Client: My target is a DUF427 domain-containing protein: MGNKNSRPSAKSGGASMKSASWNGATLASSDKTEVVEGNQYFPPESLKREYLEASTTTSTCPWKGQAHYYNLKVDGKVNKDAAFYYPQPKDAAKQIKDHVAFWKGVTVK

The starting antibody Fv is: VH: QVQLQESGPGLVKPSQTLSLTCSFSGFSFSTDYYALGWIRQPSGKGLEWLAYIIWDDEKDYNPSLKSRLTISKDTSKNQVSLKITSVTAADTAVYFCARTRGNRFAYWGQGTLVTVSS VL: DIQMTQSTSSLSASVGDRVTITCRASQRINKVLAWYQQKPGKAVKLLIYYADILQSGVPSRFSGSGSGTDYTLTISSLQQEDFATYFCQQNSDDPPTFGQGTKLEIK

Predicted structure:
């Protein structure tokens, strides 16, 4: 009958527009973010990729999988590893596949 | 105001099953995407990760202990439980529950001491 | 599994001292390292993550540094409430593993 592993039912009636900014630039803007562990995860199509540089840094979340990172580059300034995403998330986090979250001084509002 | 509180039996005899409960507040698996883990610390020794349980009821266990461990949750009660079968003196430890954030444990309980003694 | 080693099990210090606690990983962990403070009967507190980022609400006298396999936690001016046990932890790769802890005691 029911799936006891079903996704939490707390979806609000409408997602608000979220944006991420750093050093005067908008890095992403979307009304289709996912919230996981309190982080806003922006869909890949919402990213301003001209500000993103791949990093060799990885880390592991035991239930989301391996995180990969971007450096932010805006107007000659660099914020190392300030964005992260899960390209091959575990099943419990499949809704954020390739979505990007920001930290290290990035403003998300 | 995320809070976690462990409870356990205090004293368990060898060969019995140790049962632990983590009660939590400030979040819920019915509304939020989180995982909780159990970690233990034998007296004067380092911390050892035991198990995770995830919002979708997936579970992961320390391979060296997997045959003796069972983790479960009761989402309506905001509780996670751990059972360890066939305990020995090596299972004497302080037992902690903790909530993950990425690659780290952002919130922990105060721990509960369990002694295995004949 | 990645082994985390804290070579010093106990340190004695006085209020006002600068204290450094070290942690070594058995392989490179790319700064994926956290520091925790443990006091008996109290919840463990996350202090530092990603080797050098201070957790919100943690006093600025705490700092972290390091790269590769060698990491440090520094308390720049020790306070009475800082006497505790400190653990490092990695999850650059699963499973999460912890150092043995360093107990900081009043001299």

How does it sit?

Consultant: All structures and outcomes here are model predictions, plausible but untested by experiment. Numbering runs sequentially along each chain.

Heavy Ala35, Ile54 and Trp55 gather around target Trp63, while heavy Tyr33, Thr100 and Gly102 hydrogen-bond to target Glu37. Light Tyr49, Tyr50 and Ile53 cover target Trp103, and CDR-L3 holds target Thr60.

Client: What does heavy Asn103Asp do in CDR-H3?

Consultant: Predicted affinity rises, making this candidate the running best. Aspartate keeps the shape, adds a charge and still rests against target Ser59. The hydrogen bond to that serine disappears, as does one between heavy Ser30 and target Ser9, so the contacts don't explain the gain.

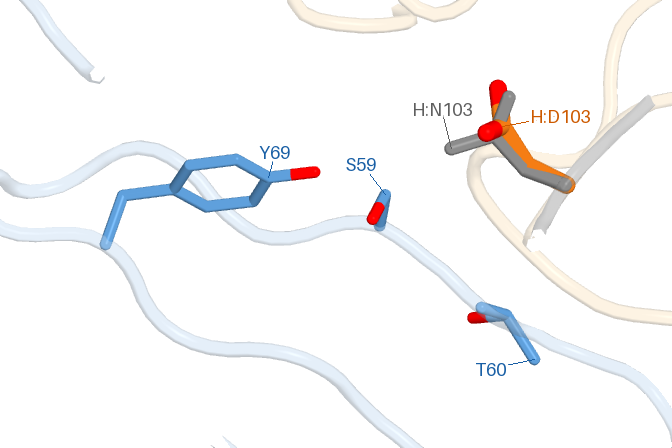
Heavy Asn103Asp, with the old side chain gray, the new one orange, and target Ser59, Thr60 and Tyr69 blue. The close-ups each come from a single predicted structure, whose polar contacts are dashed; the text counts only contacts that most of the models share.

Client: And light Asp94Ser, in CDR-L3?

Consultant: Predicted binding is sharply reduced. Aspartate lies against target Thr60, which the shorter serine hardly reaches. Heavy-chain hydrogen bonds to target Ala92 and Trp63 also go, suggesting that the disturbance spreads.

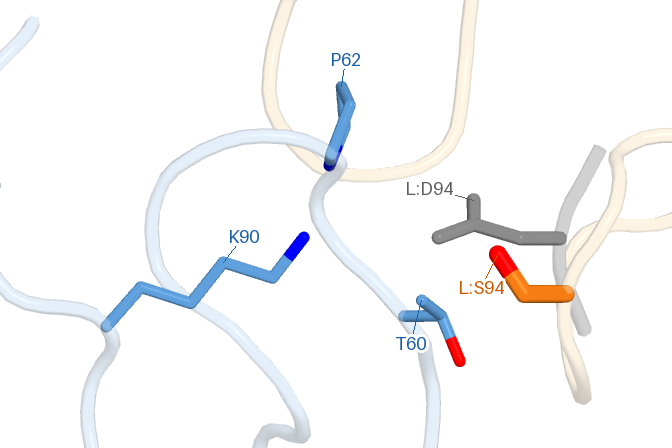
Light Asp94Ser with target Thr60, Pro62 and Lys90.

Client: What about light Tyr49Phe, in the framework?

Consultant: This is expected to be a much weaker binder. Tyrosine leans on target Trp103, and without its hydroxyl the antibody has no reliable placement. That contact alone doesn't explain why the ring is insufficient.

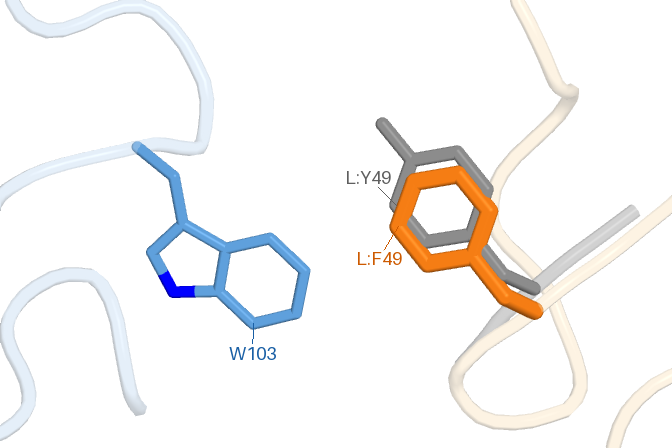
Light Tyr49Phe beside target Trp103.

Client: Heavy Tyr52Phe in CDR-H2, together with light Val32Gly in CDR-L1?

Consultant: The modelled interface deteriorates badly. The tyrosine meets target Pro62 and the valine target Ser59. With a hydroxyl and a whole side chain removed, the binding arrangement becomes uncertain. Either mutation could be responsible.

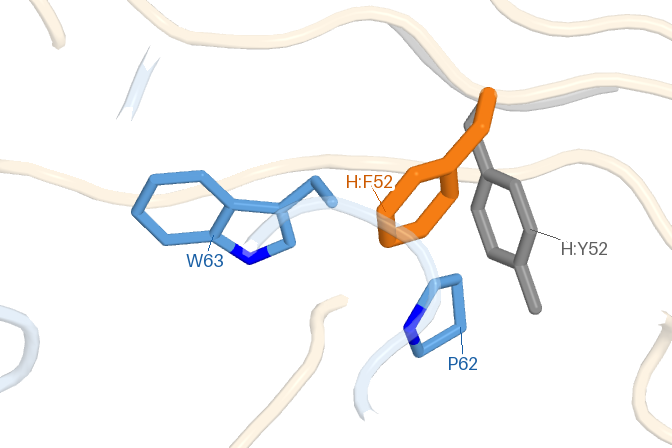
Heavy Tyr52Phe with target Pro62 and Trp63.

Client: How about heavy Asp32Glu in CDR-H1 with light Tyr50Trp in CDR-L2?

Consultant: Predicted affinity is far lower, and no dependable complex emerges. In the running best, heavy Asp32 only grazes target Pro8, whereas light Tyr50 hydrogen-bonds to target Asp81 and touches target Trp103. The bulkier tryptophan is the likelier culprit, though the pairing leaves that open.

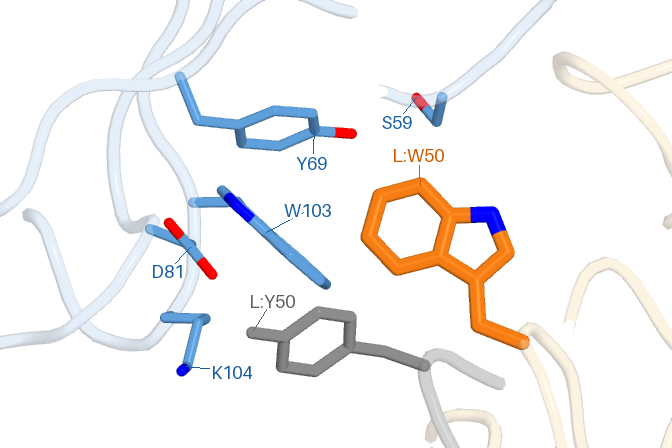
Light Tyr50Trp with target Asp81, Trp103 and Lys104.

Client: Heavy Gly102Tyr in CDR-H3, plus light Tyr49Thr?

Consultant: Predicted affinity falls. Where glycine offers a backbone hydrogen bond to target Glu37, tyrosine bonds to target Asn39 and reaches target Phe84 and Trp103. However, the small threonine nearly loses target Trp103, and hydrogen bonds to target Trp63 and Thr60 go. One mutation may mask a benefit from the other.

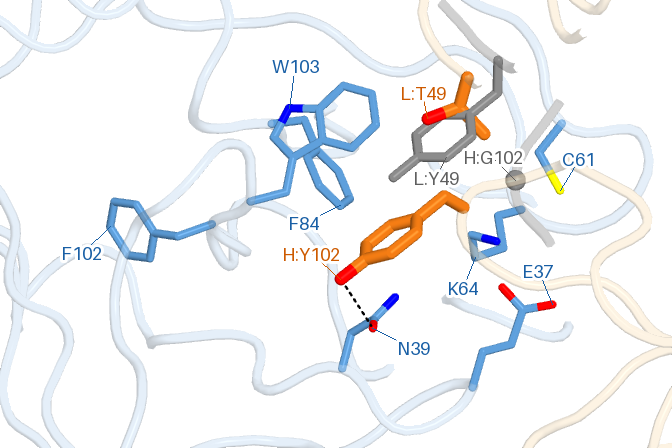
Heavy Gly102Tyr and light Tyr49Thr with target Glu37, Asn39, Phe84 and Trp103.

Client: What happens with heavy Thr31Ser, in CDR-H1?

Consultant: Predicted binding is reduced. Threonine skims target Pro8 and Ser9; serine, a methyl group smaller, skims only the proline. Such faint contacts offer little explanation.

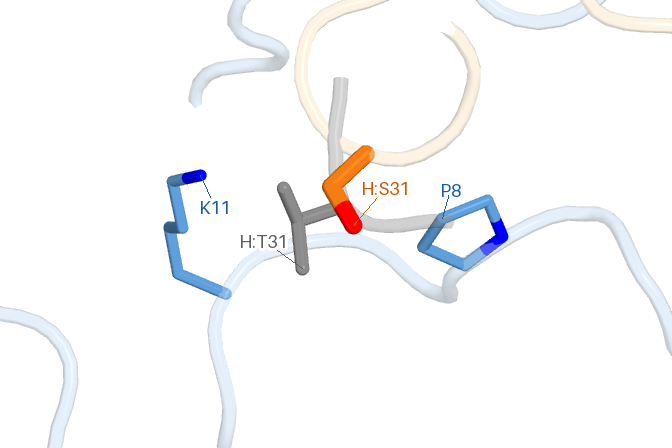
Heavy Thr31Ser with target Pro8 and Lys11.

Client: And heavy Phe29Met, in the same loop?

Consultant: It is expected to be a weaker binder. Phenylalanine just brushes target Pro8, and methionine makes no lasting contact. The ring may help support the loop itself.

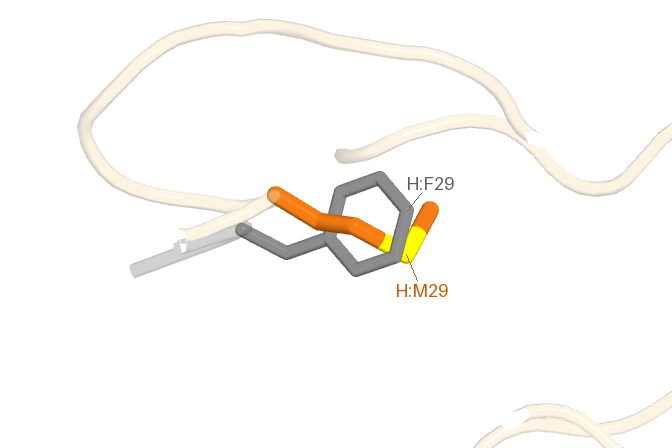
Heavy Phe29Met, with no target residue close enough to draw.

Client: Light Tyr50Leu?

Consultant: Predicted affinity falls steeply, and the antibody's position becomes unclear. Leucine can supply neither tyrosine's hydrogen bond to target Asp81 nor an aromatic face for target Trp103. Together with the tryptophan candidate, this suggests that tyrosine's shape and hydroxyl suit the site.

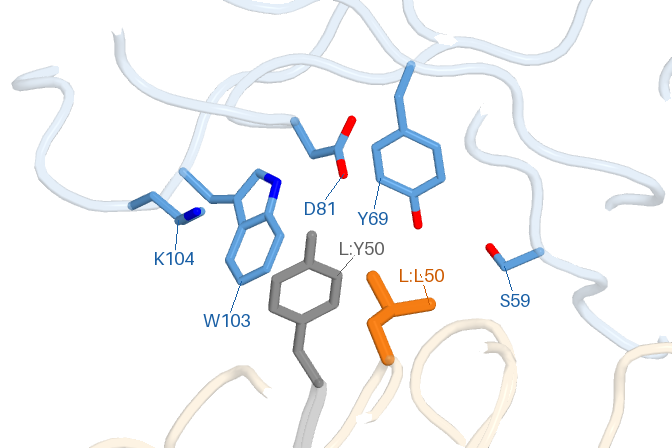
Light Tyr50Leu with target Asp81, Trp103 and Lys104.

Client: What does heavy Ser30Trp do in CDR-H1?

Consultant: The modelled interface deteriorates. Serine sits at the fringe of target Pro8 and Ser9, while tryptophan finds no steady partner, so its large ring probably adds bulk for no return.

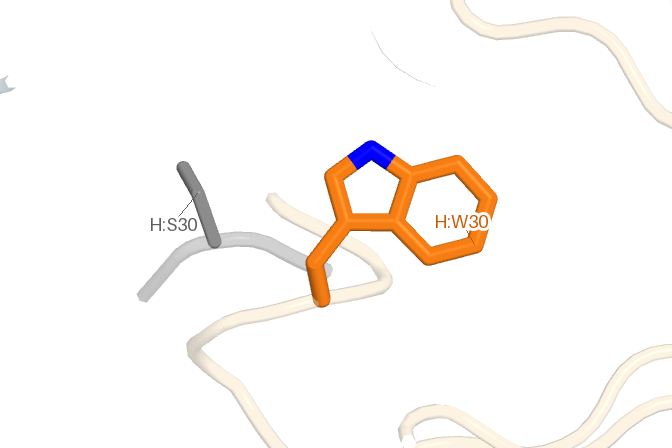
Heavy Ser30Trp, with no target residue within drawing range.

Client: Light Ile53Lys, in CDR-L2?

Consultant: Predicted binding is greatly reduced. Isoleucine nestles against target Trp103 and Lys104. Placing another positive charge beside that lysine could cause repulsion, but this candidate yields no trustworthy arrangement to confirm it.

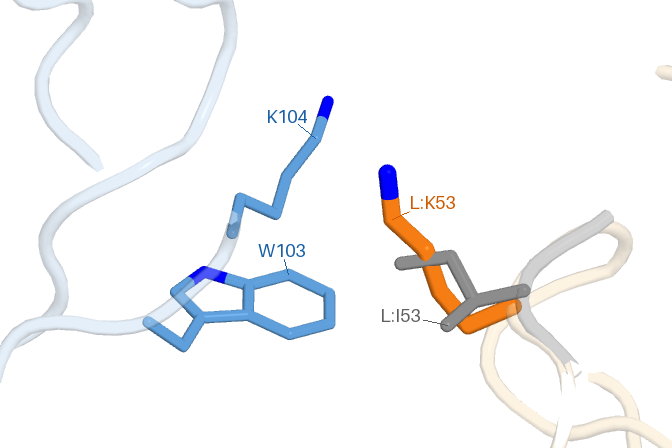
Light Ile53Lys laid onto the earlier design's pose, with target Trp103 and Lys104.

Client: Heavy Arg101Lys, in CDR-H3?

Consultant: Predicted affinity is much higher, and this becomes the running best. Lysine keeps the charge but gives up arginine's hydrogen bond to target Asn39, only brushing target Glu37.

Meanwhile, the backbones of heavy Phe29 and Asp32 gain hydrogen bonds to target Arg7, and heavy Tyr33 bonds to the backbone of target Pro8. CDR-H1 contacts with target Val36 and Glu37 are lost. This rearrangement may contribute, though it doesn't clearly account for so large a gain.

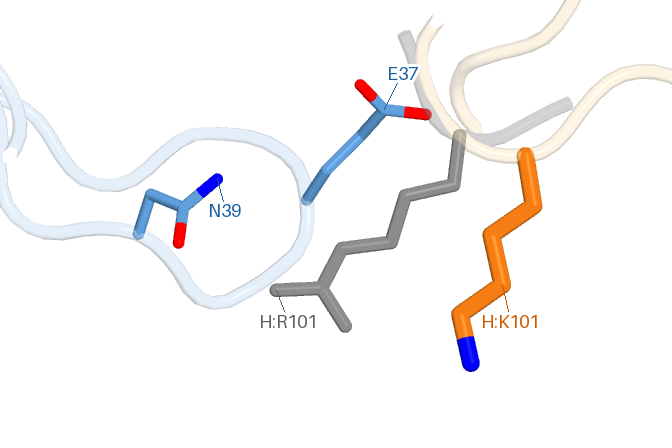
Heavy Arg101Lys with target Glu37 and Asn39.

Client: What about heavy Gly102His with light Pro96Ala, in CDR-L3?

Consultant: The modelled interface improves, so both mutations join the running best. Histidine keeps the backbone bond to target Glu37, adds hydrogen bonds to target Tyr69 and Tyr86, and settles against target Phe84, Tyr86 and Trp103. A compact polar ring seems well matched to this aromatic patch.

The antibody also shifts: heavy Tyr33 regains target Val36 and Glu37 and reaches target Gln95, while the recent bonds to target Arg7 and Pro8 go. Neither residue at light 96 steadily touches the target, so histidine is the likelier contributor, but an indirect effect of alanine remains possible.

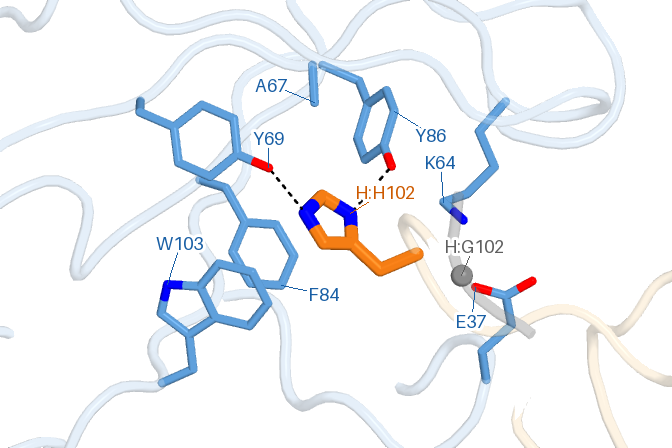
Heavy Gly102His with target Glu37, Tyr69, Phe84, Tyr86 and Trp103.

Client: Heavy Tyr34Asp, in CDR-H1?

Consultant: Predicted affinity is lower. Both residues lie against target Glu37, but aspartate brings a like charge, which is probably unfavorable. Light Asn91 and Asp94 also lose hydrogen bonds to target Thr60, and new heavy-chain contacts with target Glu37 and Lys64 apparently don't compensate.

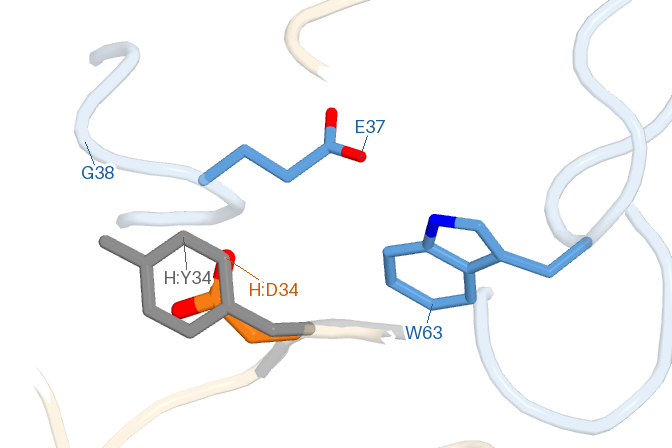
Heavy Tyr34Asp with target Glu37, Gly38 and Trp63.

Client: Heavy Asp32Ser together with light Tyr49Asn?

Consultant: This candidate is expected to be a far weaker binder. Serine drops aspartate's faint contacts with target Pro8 and Lys11, while asparagine still meets target Trp103. Heavy His102 gains contacts with target Lys64 and Tyr69 but loses target Tyr86, and heavy Asp103 leaves target Trp103. Light Tyr49 may help organize this patch, though the two mutations can't be separated.

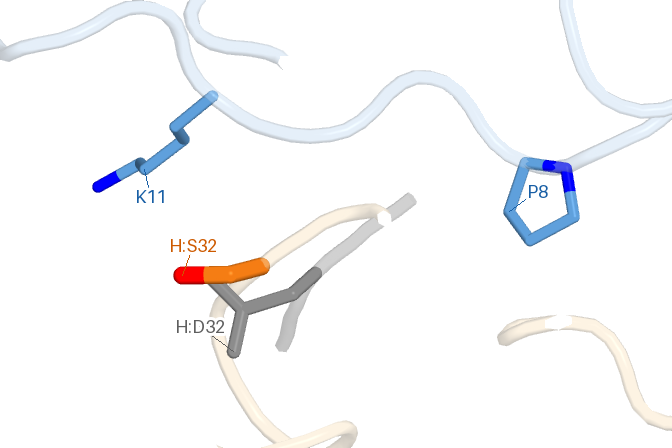
Heavy Asp32Ser with target Pro8 and Lys11.

Client: And heavy Asp32Asn alone?

Consultant: Predicted binding is essentially unchanged, and the running best stays. Asparagine still grazes target Pro8 but no longer target Lys11, and heavy Asp56 comes near the like-charged target Asp91. The charge at heavy 32 appears dispensable.

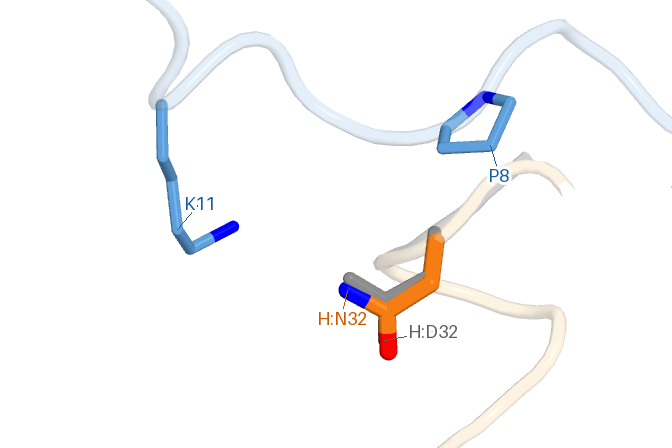
Heavy Asp32Asn with target Pro8 and Lys11.

Client: Which design comes out best overall?

Consultant: The one carrying heavy Asn103Asp, Arg101Lys and Gly102His with light Pro96Ala. Its predicted affinity is far higher than the starting design's, and its interface is modelled with confidence.

Its sequence is: VH: QVQLQESGPGLVKPSQTLSLTCSFSGFSFSTDYYALGWIRQPSGKGLEWLAYIIWDDEKDYNPSLKSRLTISKDTSKNQVSLKITSVTAADTAVYFCARTKHDRFAYWGQGTLVTVSS VL: DIQMTQSTSSLSASVGDRVTITCRASQRINKVLAWYQQKPGKAVKLLIYYADILQSGVPSRFSGSGSGTDYTLTISSLQQEDFATYFCQQNSDDPATFGQGTKLEIK

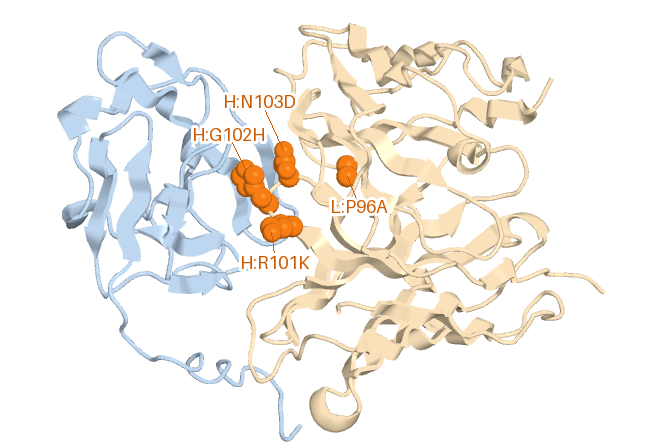
The final complex, with the target pale blue, the binder pale orange and the mutated side chains as orange spheres.

Client: So what does this target want from a binder?

Consultant: The predictions favor a CDR-H3 with lysine at heavy 101, aspartate at heavy 103 and histidine at heavy 102, whose ring meets the target's aromatic patch, though its benefit is seen only alongside light Ala96. Around target Asp81, Trp103 and Lys104, they favor tyrosines at light 49 and 50 and hydrophobic isoleucine at light 53. Light Asp94 holds target Thr60. Heavy Tyr33, Ile54, Trp55 and Thr100 carry contacts around target Glu37 and Trp63, although no candidate varies them.

They argue against replacing those light tyrosines, putting like charges beside target Glu37 or Lys104, and assuming that heavy 29 to 31 are free to change because they make little contact.